The target is unclassified LIM protein ML06737a from Bolinopsidae.

Target sequence: MSEGPKICGACNENIPNHWVIGLDKFWHQDCFCCGVCGRVVDAKETFYEKDGKPVCHRCQTKNFVEKCGVCQEPIIGNRMIYKDIHYHYTCLNCKKCGQPFKEEQHDQIKILENGDFVHDNC

Starting minibinder sequence: MSKLNLKIDLSKVKSPEELYEEVRKALEKNPELRELAEGFKEAVNRGEAKPFVDEELGIIWVEFELDGVLIRIFFNPNGNPAIEQDQ

The predicted pose of the binder on its target:
């Protein structure tokens, strides 16, 4: 009998082909991303686990963790980058409405000429 | 959702035959990998599974073909194996 669908450990969607198994889960190749630097992790290279996500060898062995320019806490996964400073989305507030950004708003954020972050429709 | 179980202790593996046996056992523990396990077993029986070593990275892997697609099984020094279905 055929196998059931392969479900990606990152996006929870079906993986028809070109899958990776790592950390005892299936992943799309492009979803198998380092939880520290965000780059795709090559299955051939040594990788590590943190919070259910892979961590690449470079990030693990150098104790490298990018820290938020606002809260100084480590950033895991997606982030805003402006002038080489990394930020949690929730540590940035829309300059017009004052509300913090959410990660799912990543394509709804713009940067004004003076460096302020705002929602697209603010 | 059930988690796979692919942990393998390679510290006692001294030959390609011992490597293939550990790989076969790990794949067979996982019902979700039934097709992979059968394909690997057949590749080994035909002498078509190929072992590789990258001494600089400390990585061992095995390659075999399943339904015309290349499968690679990687064994990393930290004990986190990975399996890749190539394009």
């Amino acid at each position: 009998m055929s196998e059931g669908p392969k479900i990606c450990g990152a996006c929870n969607e079906n993986i028809p082909n070109h899958w990776v198994i790592g950390l005892d889960k299936f992943w799309h190749q492009d979803c198998f991303c380092c939880g520290v630097c965000g780059r795709v992790v090559d299955a051939k290279e040594t990788f590590y686990e943190k919070d259910g996500k892979p961590v690449c060898h470079r990030c693990q062995t150098k104790n490298f963790v990018e820290k938020c320019g606002v809260c100084q806490e480590p950033i895991i996964g997606n982030r805003m980058i402006y002038k080489d400073i990394h930020y949690h989305y929730t540590c940035l507030n829309c300059k017009k409405c004052g509300q913090p950004f959410k990660e799912e708003q990543h394509d709804q954020i713009k940067i004004l000429e003076n460096g302020d972050f705002v929602h697209d429709n603010c | 959702m059930s988690k796979l179980n692919l942990k393998i202790d390679l510290s006692k593996v001294k030959s390609p035959e011992e490597l293939y046996e550990e790989v076969r056992k790990a794949l067979e523990k996982n019902p979700e990998l039934r097709e992979l396990a059968e394909g690997f077993k057949e590749a080994v029986n035909r002498g078509e599974a190929k072992p590789f070593v990258d001494e600089e990275l400390g990585i061992i892997w095995v390659e075999f073909e399943l339904d015309g697609v290349l499968i690679r099984i990687f064994f990393n020094p930290n004990g986190n194996p990975a399996i890749e279905q190539d394009q």

All structures here are modeled, and every effect on binding is predicted rather than measured.

## Mutant 1

Changing the binder's L to K at position 4, N to F at 78 and D to N at 86 greatly reduces predicted binding. In the starting design, our baseline, loop residue L4 rests against target I21, D24 and F26, and N78 against target T46 and Y48. Lysine may suit that partly hydrophobic patch poorly, but the mutant cannot be placed reliably.

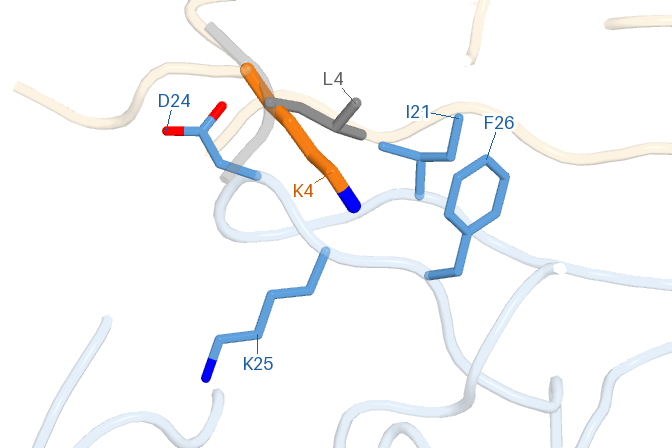
L (gray) to K (orange) at position 4, overlaid on the baseline pose beside target I21, D24 and F26 (blue). Here and below, any dashes link polar atoms that lie close in one sampled model; the text follows the consensus of the predictions, so the two can differ.

## Mutant 2

L to P at position 4 with N to P at 5 gives a far poorer predicted binder, with no dependable pose. Baseline L4 shares a backbone hydrogen bond with target D24. Proline lacks an amide hydrogen and restricts the backbone, so two together may disrupt this pairing.

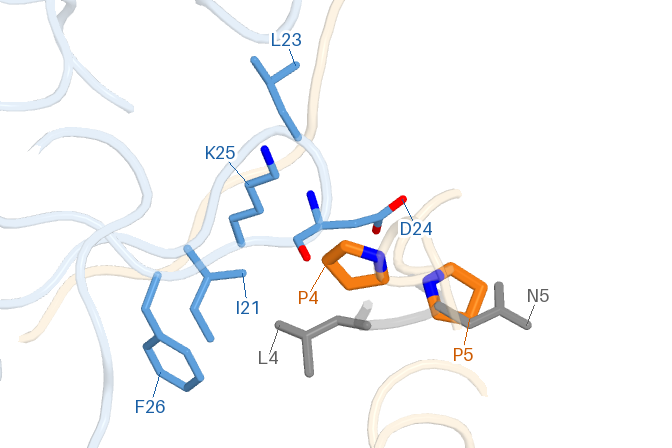
Prolines at positions 4 and 5, overlaid on the baseline pose near target I21, D24 and F26.

## Mutant 3

With P to R at position 81 and Q to A at 85, predicted affinity decreases sharply. Baseline P81 only grazes the target, while Q85, in strand 4, hydrogen-bonds to target H18, W19 and Q29. The mutant's placement is uncertain, and neither change can be blamed alone.

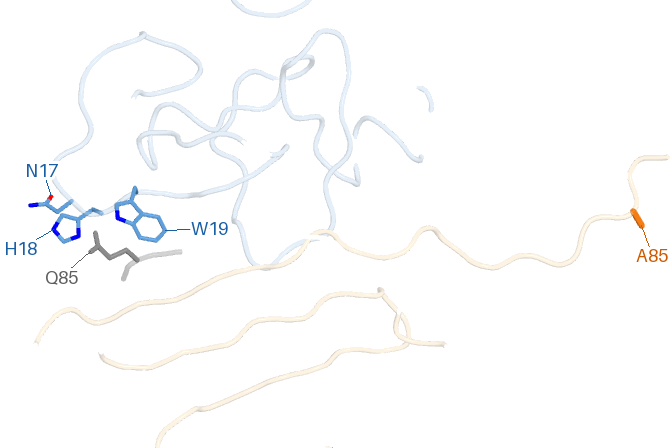
Q to A at position 85, overlaid on the baseline pose near target N17, H18 and W19.

## Mutant 4

N to R at position 5 plus L to I at 33 is predicted to be very harmful. The binder's loop residue L33 lies against target I21 and F26. Isoleucine branches closer to the backbone and may fit differently, though no reliable pose confirms this.

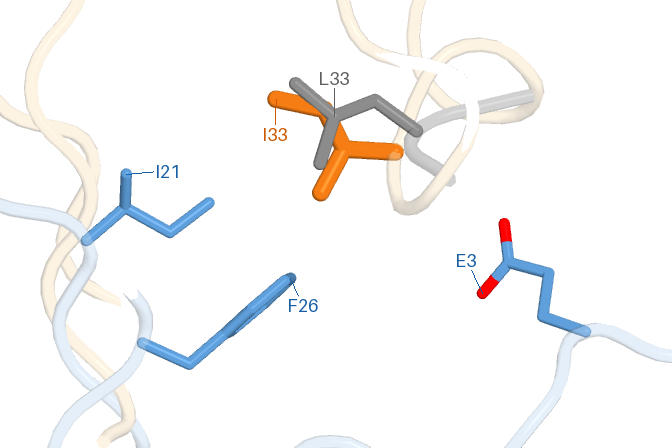
L to I at position 33, overlaid on the baseline pose near target E3, I21 and F26.

## Mutant 5

After F to Y at position 74 and Q to G at 85, predicted binding is improved, making this the baseline. Y74, in strand 3, still meets target A43 and K44. G85 keeps only the backbone hydrogen bond to target W19. Meanwhile, binder M1 settles onto target I21, D24 and F26 as L4 loses contacts there.

The glutamine side chain thus seems dispensable, which casts some suspicion on R81 in mutant 3.

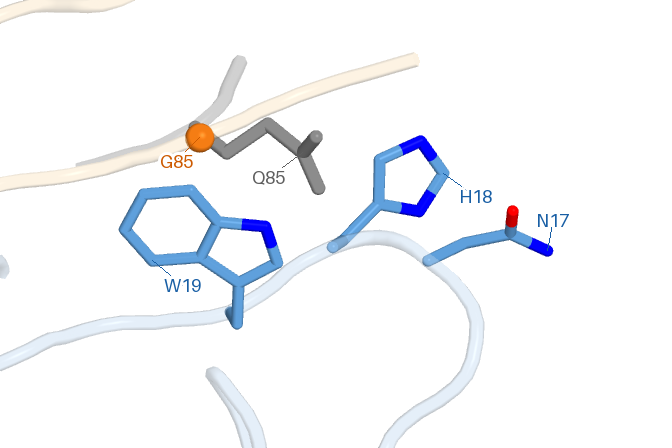
Q to G at position 85, beside target N17, H18 and W19.

## Mutant 6

A mutant with E to R at position 35 and I to K at 71 is expected to be a much weaker binder. E35 has no stable target partner, whereas I71, in strand 3, touches target W19. Putting a charge against that ring is a plausible cost, although the new pose is unresolved.

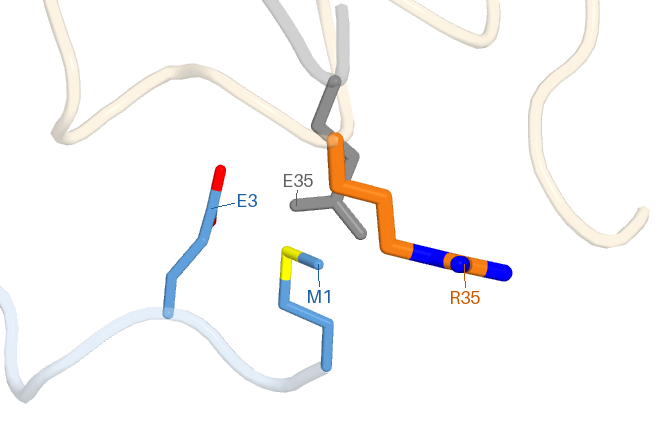
E to R at position 35, near target M1 and E3.

## Mutant 7

Changing I to L at position 83 and E to L at 84 strongly reduces predicted binding and leaves no trustworthy pose. Baseline I83 contacts target W19 and I21 and pairs with the latter's backbone, while E84 hydrogen-bonds to target Q29. The leucines may spoil both a shape match and a polar contact.

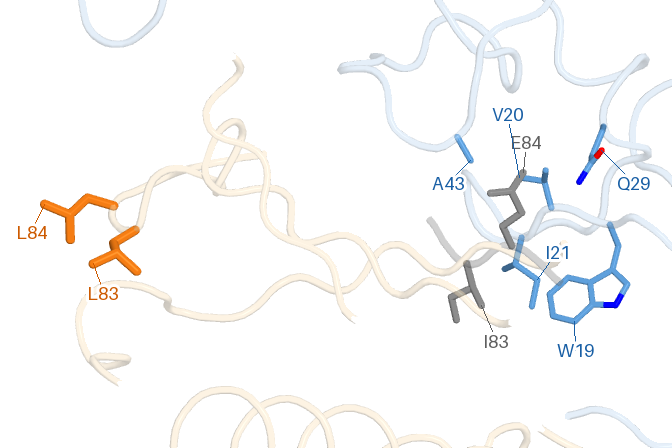
Leucines at positions 83 and 84, overlaid on the baseline pose near target W19, I21 and Q29.

## Mutant 8

With E to P at position 32 and V to M at 69, predicted affinity increases, and both changes join the baseline. Position 32 has little target contact either way. In strand 3, M69 reaches target W19, where valine had no lasting contact, so added hydrophobic packing may explain the gain. Binder Q87 also gains a backbone hydrogen bond with target N17, and D54 a salt bridge with target K44.

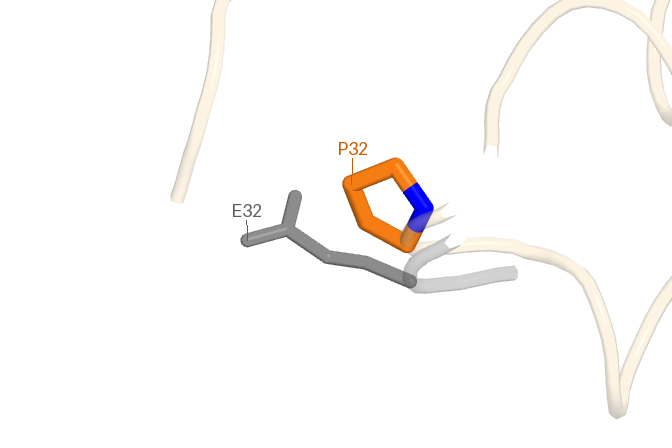
E to P at position 32, with no target residue near enough to show.

## Mutant 9

K to S at position 3, W to Y at 61 and P to E at 77 make a far poorer predicted binder. S3 only brushes target D24, where lysine packed, and Y61 loses tryptophan's contact with target K44. Position 77 stays out of steady contact. Binder M1 and L4 also lose contacts, suggesting a loosened N-terminus.

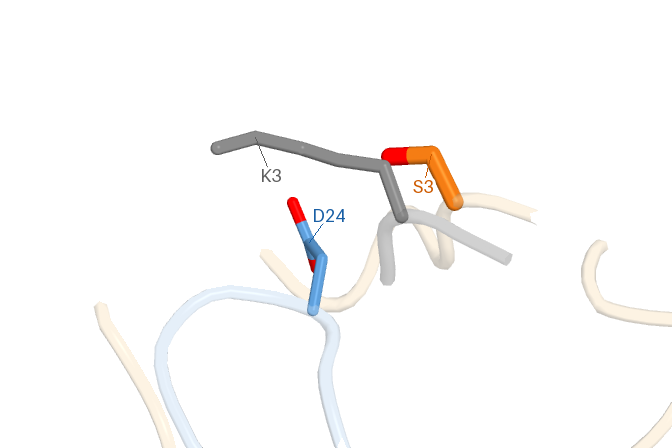
K to S at position 3 beside target D24, with the old binder overlaid on the new pose.

## Mutant 10

L to E at position 4 with A to E at 82 is predicted to be severely harmful. Baseline L4 hydrogen-bonds through its backbone to target D24, and A82 nestles against target A43 and F47. No convincing pose emerges, but E4 might repel the aspartate, and E82 may be too large and polar for its site.

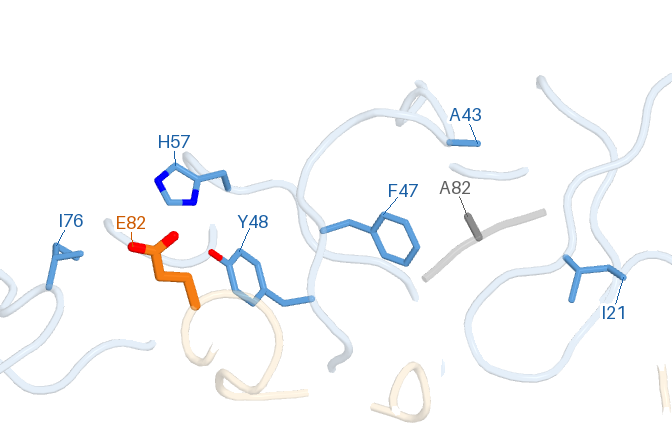
A to E at position 82, overlaid on the baseline pose near target I21, A43 and F47.

## Mutant 11

Changing M to W at position 69, I to L at 71 and N to Q at 76 reduces predicted binding. W69 and L71 still touch target W19, and Q76 adds hydrogen bonds to the backbone of target K44 and E45. Losses elsewhere, including binder D54's salt bridge to target K44, may outweigh these additions; the local contacts do not explain the decline.

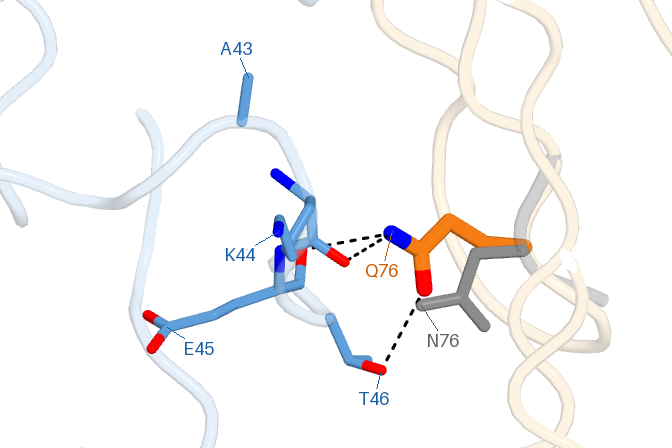
N to Q at position 76, beside target K44, E45 and T46.

## Mutant 12

With N to Y at position 78, N to L at 80 and P to L at 81, predicted affinity decreases steeply. Y78 gains packing against target T46 and Y48, and position 81 remains peripheral. L80 loses asparagine's hydrogen bonds to target F47, while binder M1 leaves target I21, D24 and F26. Remodeling this loop may unsettle the wider interface.

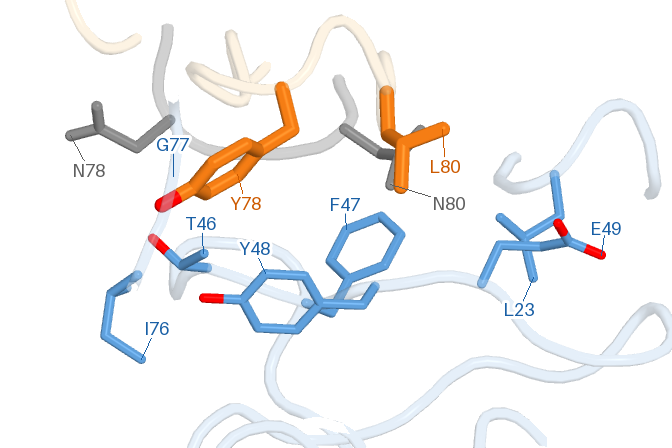
N to L at position 80 and N to Y at 78, near target T46, F47 and Y48.

## Mutant 13

K to N at position 3 plus E to V at 84 yields a poorer predicted binder. N3 still touches target D24 but offers no complementary charge, and V84 loses glutamate's hydrogen bond to target Q29. Either could matter, as could binder Y74 and A82 slipping off target A43.

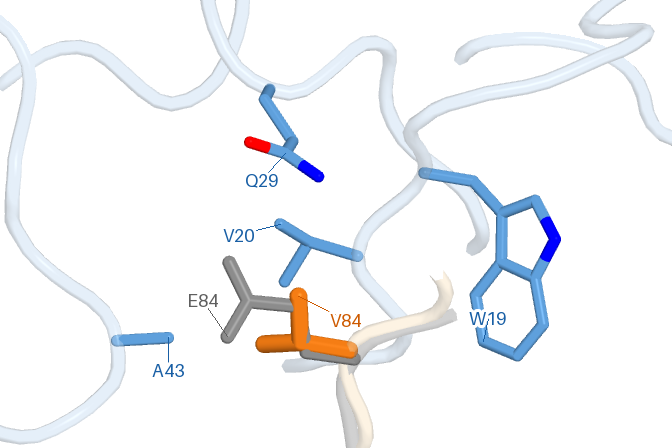
E to V at position 84, near target W19, V20, Q29 and A43.

## Mutant 14

The mutant with I to V at position 59, N to K at 76 and D to R at 86 is expected to be a stronger binder and becomes the baseline. Loop residue K76 trades contact with target T46 for hydrogen bonds to the backbone of target A43 and E45. Its long, positive side chain may suit those carbonyls and the acidic E45. V59 still touches target K44, and R86 still touches target H18, though without aspartate's hydrogen bond. Binder K3 also gains a salt bridge to target D24, so credit cannot go to one change.

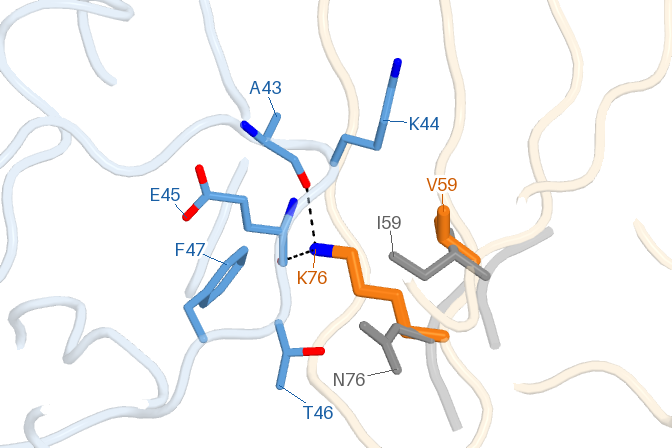
N to K at position 76 and I to V at 59, near target A43, K44 and E45.

## Mutant 15

W to Y at position 61 and N to V at 80 leave predicted binding essentially unchanged, so the baseline stays. Y61 maintains contact with target K44, and V80 both touches target F47 and pairs with its backbone. Neither original side chain seems essential here, hinting that other changes contribute to the losses in mutants 9 and 12.

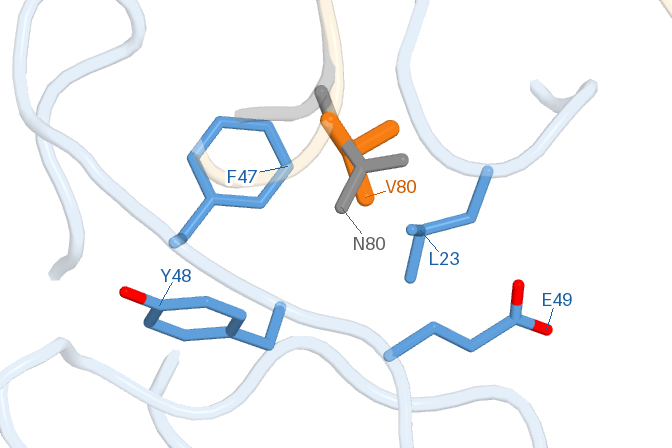
N to V at position 80, near target L23, F47 and Y48.

## Mutant 16

K to A at position 3 with E to R at 35 is predicted to be harmful. A3 gives up the salt bridge to target D24. In helix 2, R35 removes a like-charge pairing with target E3 but loses glutamate's hydrogen bond and packing with target M1. The lost contacts apparently outweigh any relief from repulsion.

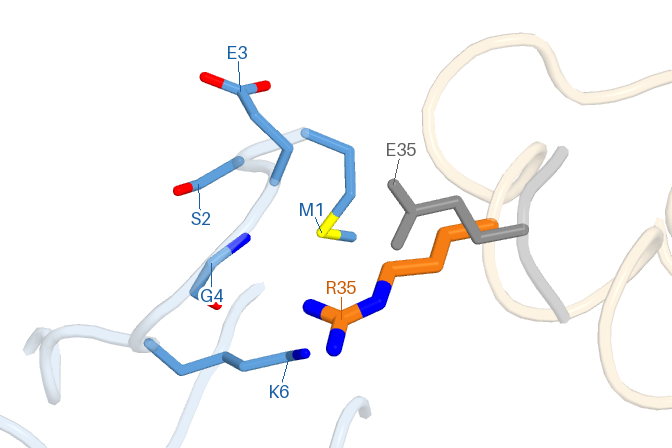
E to R at position 35, near target M1, E3 and K6.

## What the target wants

The best design is mutant 14, a far better predicted binder than the start, which also carries the changes from mutants 5 and 8.

Final sequence: MSKLNLKIDLSKVKSPEELYEEVRKALEKNPPLRELAEGFKEAVNRGEAKPFVDEELGVIWVEFELDGMLIRIYFKPNGNPAIEGRQ

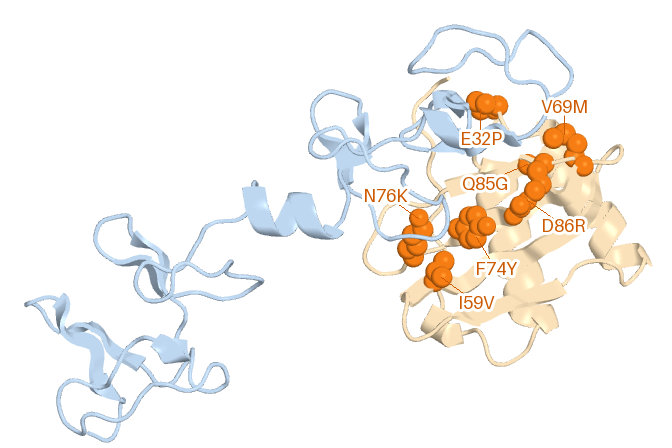
The final complex, with the target pale blue, the binder pale orange and changed side chains as orange spheres.

The predictions favor a binder whose strand 4 and tail pair with the backbone of target N17, W19 and I21, with isoleucine at 83, a small alanine at 82 and a hydrogen-bonding glutamate at 84; glycine suffices at 85. Hydrophobic M69 and I71 cover target W19. At the N-terminus, M1 covers target I21 and F26, and a positive K3 complements target D24. Around target A43 to E45, the favored design offers an aromatic ring at 74 and lysine at 76.

The predictions argue against charge at binder positions 4, 71 and 82, prolines at 4 and 5, and removing the lysine at 3. Because every mutant combines changes, each of these preferences remains an inference.